# Nanobody design against a Caenorhabditis brenneri PHD protein

The target is a PHD-type domain-containing protein from Caenorhabditis brenneri.

Target sequence: MSAKHAQRGNYESSDDEDEEDSTRKWCFCDDVSHGQMIRCDNRDCTLRWFHFPCIGITEAPKGKWICPRCDVTKKLNAKKTK

Starting nanobody, numbered sequentially along the chain: QVQLVESGGGLVQAGGSLRLSCAASGRTDSILFMGWFRQAQGKEREFVATILWPGGVAYYTNSVKGRFTISRDDATNTVYLQMNSLKPEDTAIYYCAALTPYGPGPYSNDKFYDYWGQGTQVTVSS

Structure prediction before any mutation:
């Protein structure tokens, strides 16, 4: 299966993931790139790319975006440092 | 430490409905996904449905789409599984499970869920 659209980040641009590996899996669903995708801005995110329907959005958010997994982790870690 | 308590199982005729509930207590602010798996006698445990707690996006295995609806109540940290149009093949022990952000892997694999309820039996007679 080939993706009809592959988007990286908030706009199309070259980055260090230019490799065309259609078999690599992403997101909470553990599925290949297909449709609209967004990249988590946490450099340490292990999932990295997310399908729009899987995170419940229809438009790319403006600016930086942190996935729900990383956001929950950040909030939990903030409680520990208090 | 998250504790999960299921309820709502029972015996129902094919075509009928049941509603399962699962209440979470303890460190509930650590929950990323909360949902349901089931295990029929002699079979491996399988994914049924789960909800991504932030934002409320629901996921379902294909065989239950259109028949089962998962929902949540944030105020009580409870998930519900409304099961309609039940079939004999839905007969199983249904387990509530919670996934925290520290577990690796996808929402549909039971090995990544950190906390489990005791299970509730659902029996669908033909």
């Amino acid at each position: 299966m080939s993706a009809k659209h592959a988007q990286r980040g908030n706009y199309e641009s070259s980055d260090d993931e230019d490799e065309e590996d259609s078999t690599r899996k992403w997101c909470f669903c553990d599925d290949v790139s297909h449709g609209q995708m967004i990249r988590c801005d946490n450099r340490d995110c292990t999932l990295r790319w997310f399908h729009f329907p899987c995170i419940g959005i229809t438009e790319a958010p403006k600016g930086k975006w942190i996935c729900p997994r990383c956001d929950v982790t950040k909030k939990l870690n903030a409680k520990k440092t208090k | 430490q998250v504790q999960l308590v299921e309820s709502g199982g029972g015996l129902v005729q094919a075509g009928g409905s049941l509603r399962l509930s699962c209440a979470a207590s303890g460190r509930t602010d650590s929950i990323l996904f909360m949902g349901w798996f089931r295990q029929a006698q002699g079979k491996e445990r399988e994914f049924v449905a789960t909800i991504l707690w932030p934002g409320g996006v629901a996921y379902y295995t294909n065989s239950v789409k259109g028949r089962f609806t998962i929902s949540r109540d944030d105020a009580t940290n409870t998930v519900y599984l409304q099961m309609n149009s039940l079939k004999p093949e839905d007969t199983a022990i249904y387990y509530c499970a919670a996934l925290t952000p520290y577990g690796p892997g996808p929402y549909s694999n039971d090995k990544f869920y950190d906390y489990w309820g005791q299970g509730t039996q659902v029996t669908v007679s033909s």

Every structure and outcome here was computed, and none comes from a binding measurement.

## The loops around the target's Phe28 and Pro68

The first variant changed the binder's proline 54 to serine and tyrosine 107 to serine, and was predicted to underperform the parent sequence. In CDR2, Pro54 had rested on the target's Pro68. In CDR3, Tyr107 had lain against the target's Phe28 and Cys29, with a backbone hydrogen bond to Phe28. The variant had no reliable pose, perhaps because serine offers so little surface in place of either ring.

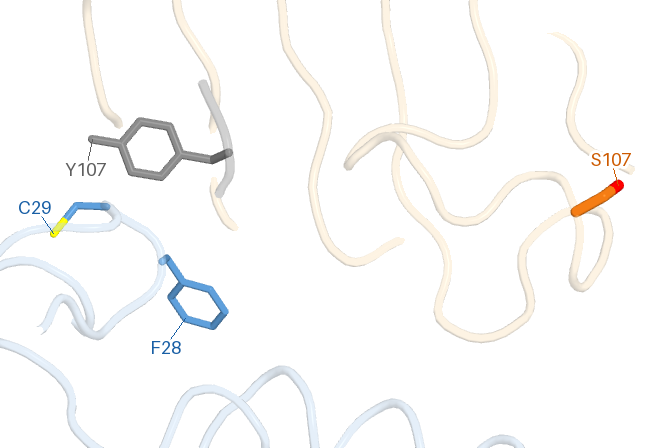
Tyrosine 107 to serine, overlaid on the parent pose near the target's Phe28 and Cys29, with the old side chain gray, the new one orange and target residues blue. Dashes in these pictures mark polar contacts in a single prediction; the text goes by what most predictions agree on, which may be fewer bonds.

With leucine 32 to aspartate, in CDR1, predicted binding went down. The leucine had sat against the target's Pro68 and Arg69. Aspartate might seem a natural partner for arginine, but no convincing complex emerged, suggesting that the nonpolar contact was worth more than an opposite charge.

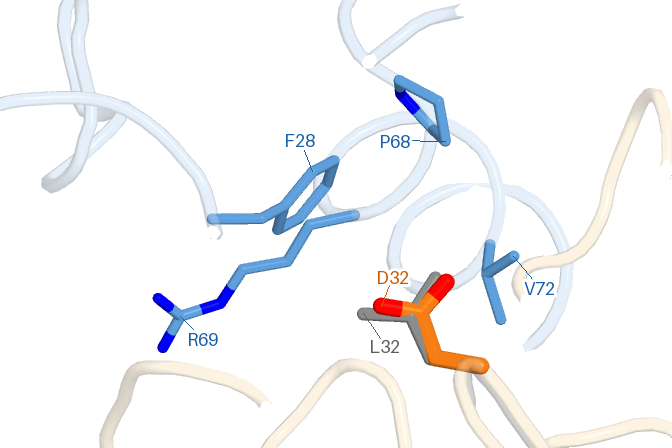
Leucine 32 to aspartate, overlaid on the parent pose beside the target's Phe28, Pro68, Arg69 and Val72.

Modelled binding also deteriorated after leucine 32 to tryptophan, and the pose was again uncertain. Tryptophan is hydrophobic but much larger than leucine, so the space beside the target's Pro68 and Arg69 probably selects for size as well as chemistry.

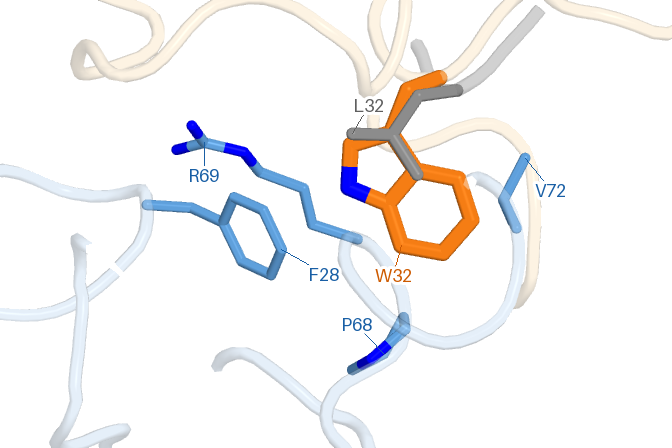
Leucine 32 to tryptophan, with the target's Phe28, Pro68, Arg69 and Val72.

After glycine 55 to isoleucine, in CDR2, the modelled interface was plausibly more stable. Glycine, with no side chain, had made no consistent contact. The new isoleucine reached the target's own Ile55 and its Pro68, likely covering nonpolar surface that had been left open. This variant became the parent sequence.

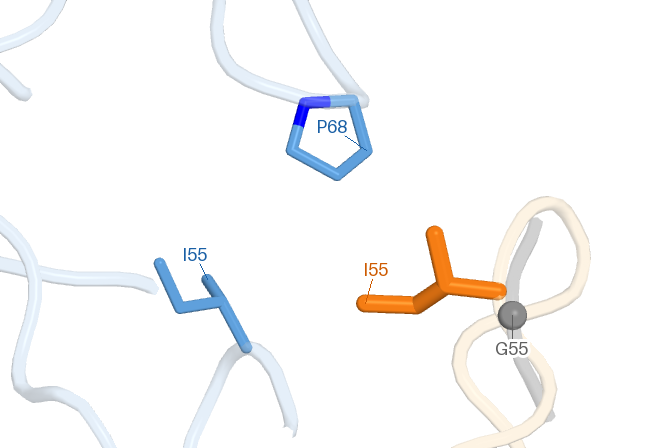
Glycine 55 to isoleucine, with the target's Ile55 and Pro68.

## CDR3 positions 104 and 105

Changing proline 104 to glutamine gave a large predicted loss of binding. The proline had only grazed the target's Leu47 and Arg69, so lost contacts hardly explain the result, and the variant could not be placed with confidence. A polar amide may be a poor fit at this point in the loop.

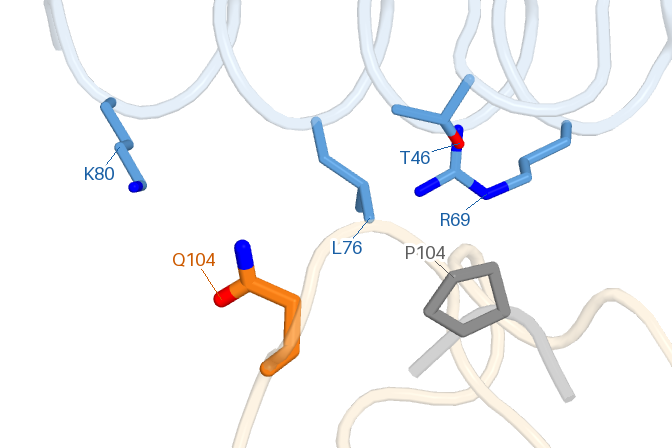
Proline 104 to glutamine, overlaid on the parent pose with the target's Thr46, Arg69, Leu76 and Lys80.

The binder with glycine 105 to arginine was predicted to fall far short of the parent sequence and had no dependable pose. Gly105 had made no steady contact with the target. Glycine can adopt backbone angles that other residues resist, so the loop may have needed that freedom, or lacked room for a long, charged side chain.

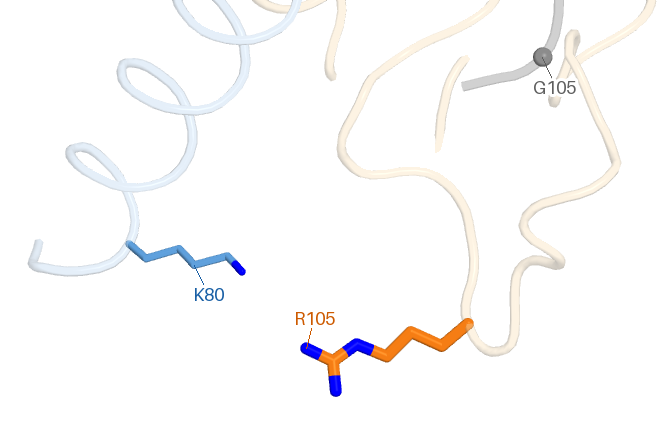
Glycine 105 to arginine, overlaid on the parent pose with the target's Lys80.

## CDR1 and CDR2 side chains

With arginine 27 to histidine, predicted binding stayed put. This CDR1 arginine had merely brushed the target's Leu76, and histidine made no lasting contact. The position appeared to contribute little, and the mutation was not carried forward.

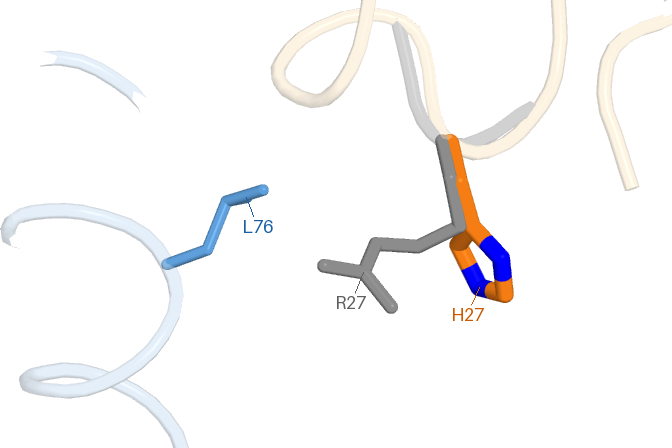
Arginine 27 to histidine, with the target's Leu76.

Computed binding deteriorated sharply after phenylalanine 33 to asparagine together with isoleucine 55 to tyrosine. The binder's Phe33 had met the target's Phe28, while its Ile55 had covered the target's Ile55 and Pro68. No trustworthy pose remained. Losing an aromatic partner, adding a bulky ring, or both could have been responsible.

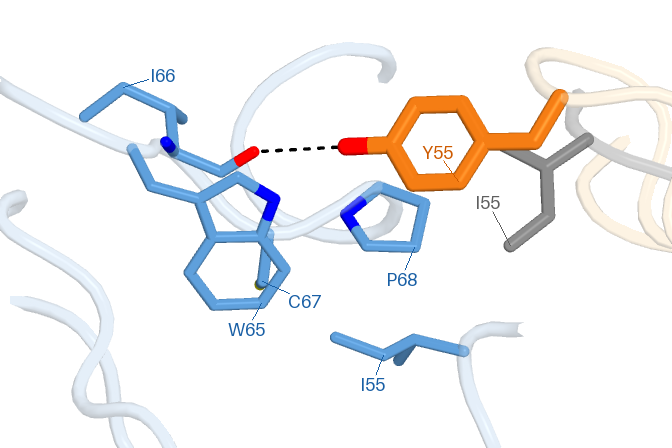
Isoleucine 55 to tyrosine, with the target's Ile55, Trp65, Ile66, Cys67 and Pro68.

## CDR3 along the target's Arg69 and Val72

With proline 101 to glycine and proline 104 to glycine, the predicted interface was plausibly as stable as before. The binder's Pro101 had packed against the target's Val72 and hydrogen-bonded to Arg69 through its backbone. Gly101 only skimmed Arg69, Val72 and Thr73, and Gly104 stayed marginal. The binder's Tyr102 gained a contact with the target's Thr73, which may have compensated. The parent sequence was retained.

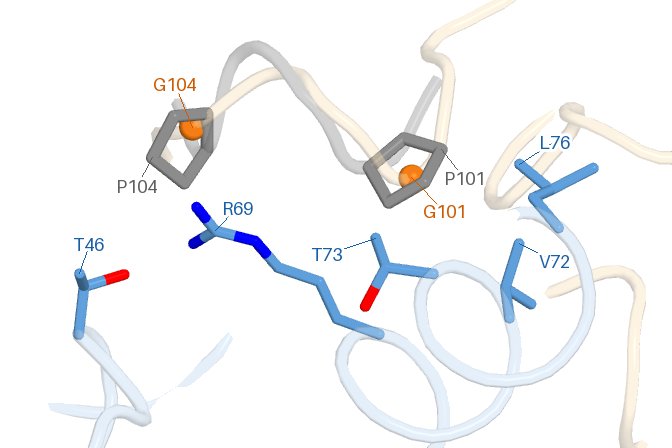
Prolines 101 and 104 to glycine, with the target's Thr46, Arg69, Val72, Thr73 and Leu76.

Changing proline 101 to valine brought a predicted improvement in binding. Valine preserved the backbone hydrogen bond to the target's Arg69 and the contact with Val72, and it also packed against Arg69. Elsewhere, the binder's Leu32 reached the target's Phe28 and its Pro54 reached Val72, while its Ser30 and Tyr102 stopped packing against Leu76. The compact, branched side chain seems to have seated the binder more snugly, and this became the parent sequence.

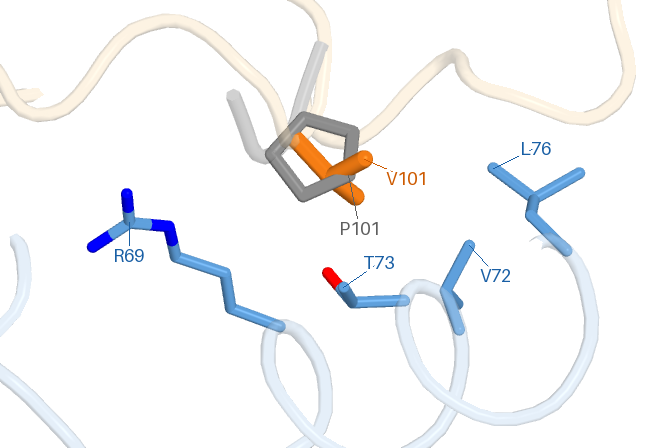
Proline 101 to valine, with the target's Arg69, Val72, Thr73 and Leu76.

## The nonpolar center of the interface

The binder with proline 54 to valine and isoleucine 55 to phenylalanine underperformed the parent sequence in the prediction. Its Phe55 still covered the target's Ile55 and Pro68. However, Val54 made only a glancing contact with Val72, whereas proline had sat on both Pro68 and Val72. That points toward position 54, although neither mutation was tested alone.

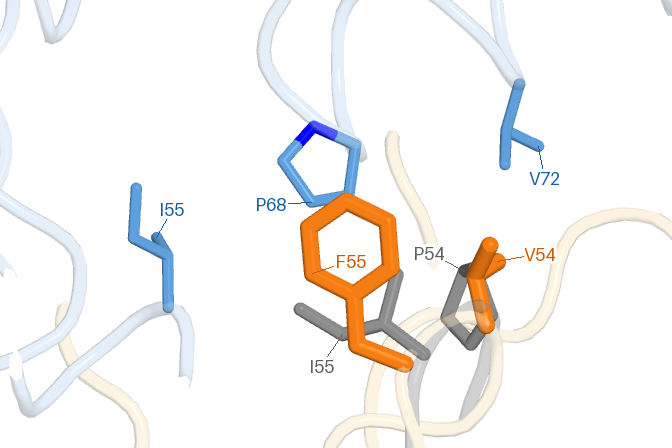
Isoleucine 55 to phenylalanine and proline 54 to valine, with the target's Ile55, Pro68 and Val72.

With phenylalanine 33 to tyrosine, predicted binding dropped steeply. The ring still lay against the target's Phe28, but the binder's Tyr107 lost its backbone hydrogen bond to that residue. One extra hydroxyl may have been enough to disturb a tightly fitted, nonpolar site.

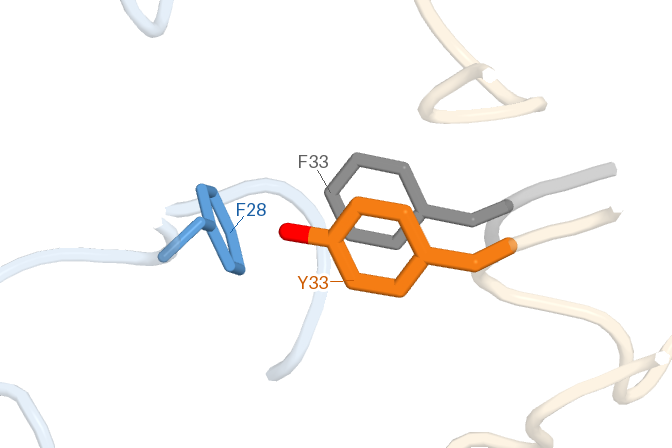
Phenylalanine 33 to tyrosine, with the target's Phe28.

Modelled binding deteriorated after valine 101 to glutamine. Glutamine kept the contact with the target's Val72 but lost both the hydrogen bond and the packing with Arg69. The contacts from the binder's Leu32 to Phe28 and from its Pro54 to Val72, which had arrived with valine, also disappeared. A longer, polar side chain apparently could not support the same fit.

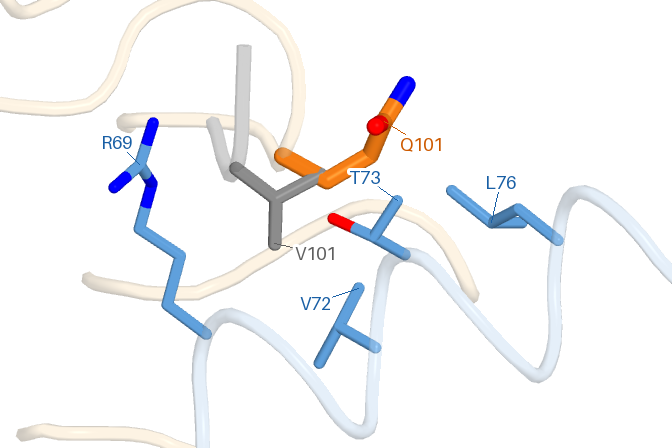
Valine 101 to glutamine, with the target's Arg69, Val72, Thr73 and Leu76.

After leucine 52 to tyrosine and proline 106 to glutamate, the computed interface was plausibly far less stable, with no well-defined pose. In CDR2, Leu52 had bridged the target's Phe28 and Pro68. In CDR3, Pro106 had rested on the target's Cys29 and Asp30. Tyrosine may have crowded the first site and glutamate may have repelled Asp30, but their effects could not be separated.

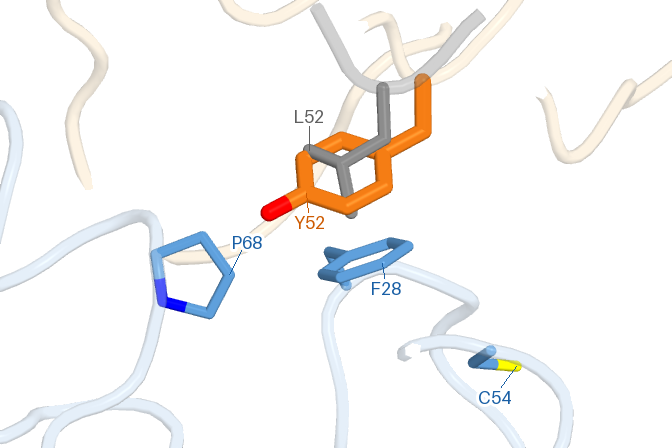
Leucine 52 to tyrosine, with the target's Phe28, Cys54 and Pro68.

## Positions in CDR2, CDR3 and CDR1

Combining alanine 58 to threonine with proline 104 to leucine produced a predicted improvement in binding. The contacts did not explain it. Position 58, in CDR2, had no steady target contact with either residue, and Leu104 only grazed the target's Arg69, much as proline had. Neither mutation can take the credit alone, and both entered the parent sequence.

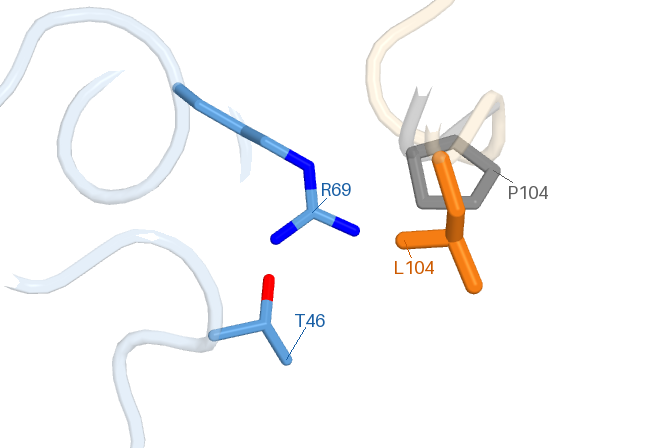
Proline 104 to leucine, with the target's Thr46 and Arg69.

The binder with proline 54 to arginine was predicted to bind far more weakly than the parent sequence. Arginine formed a salt bridge with the target's Asp71 and still touched Val72, but it gave up Pro68 and came close to the positively charged Lys75. The pose shifted, and the binder's Ile55 lost contact with the target's Ile55. The new ion pair apparently could not pay for that disruption.

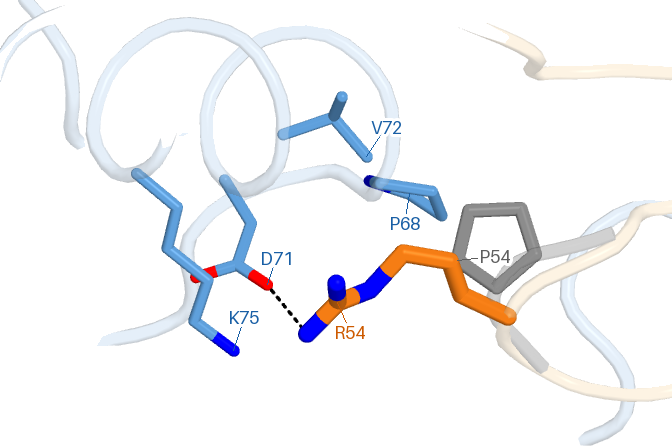
Proline 54 to arginine, with the target's Pro68, Asp71, Val72 and Lys75.

With leucine 52 to glutamate, predicted binding fell sharply and no credible pose was found. The leucine had packed against the target's Phe28 and Pro68. Neither ring offers a partner for a carboxylate, so burying that charge would probably be costly.

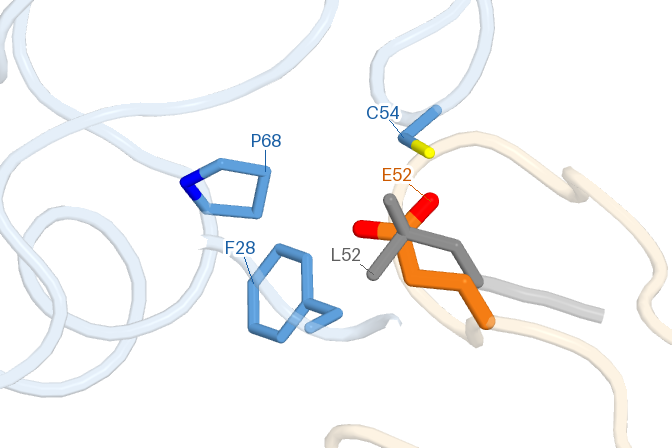
Leucine 52 to glutamate, with the target's Phe28, Cys54 and Pro68.

Computed binding remained comparable after serine 30 to aspartate. Both residues made only faint contact with the target's Val72 and Leu76. At this edge of CDR1, the charge could probably stay in water, neither helping nor hurting. The mutation was not kept.

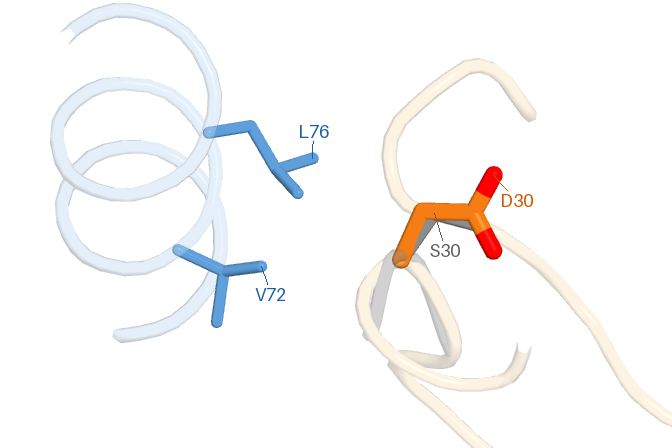
Serine 30 to aspartate, with the target's Val72 and Leu76.

## The whole interface

The best design carried glycine 55 to isoleucine, alanine 58 to threonine, proline 101 to valine and proline 104 to leucine. It was predicted to bind far better than the starting nanobody, with moderate confidence in the modelled interface.

Final sequence: QVQLVESGGGLVQAGGSLRLSCAASGRTDSILFMGWFRQAQGKEREFVATILWPIGVTYYTNSVKGRFTISRDDATNTVYLQMNSLKPEDTAIYYCAALTVYGLGPYSNDKFYDYWGQGTQVTVSS

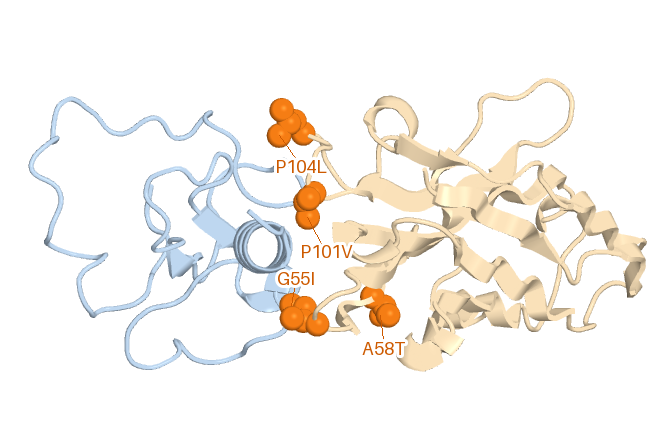
The final complex, with the target pale blue, the binder pale orange and the side chains that differ from the start as orange spheres.

The predictions favor closely fitted nonpolar side chains over the target's Phe28, Ile55, Pro68 and Val72. On the binder, that means leucine at 32 and 52, phenylalanine at 33, proline at 54, isoleucine at 55 and valine at 101. The binder's Val57 adds cover for the target's Ile55, while Pro106 and Tyr107 line the target's loop from Phe28 to Asp30.

Hydrogen bonds involving backbone atoms link the binder's Tyr107 to the target's Phe28, its Val101 to Arg69, and its Tyr59 to Cys54. A salt bridge joins the binder's Asp29 to the target's Lys79, though mutations at 29, 57 and 59 were never tried.

Binder positions 27 and 30 looked tolerant, but sparse contact did not guarantee freedom: the predictions favor keeping Gly105 and avoiding glutamine at 104. Above all, they argue against charge at 32, 52 or 54, even with an opposite charge nearby, and against tryptophan at 32, tyrosine at 33 or glutamine at 101.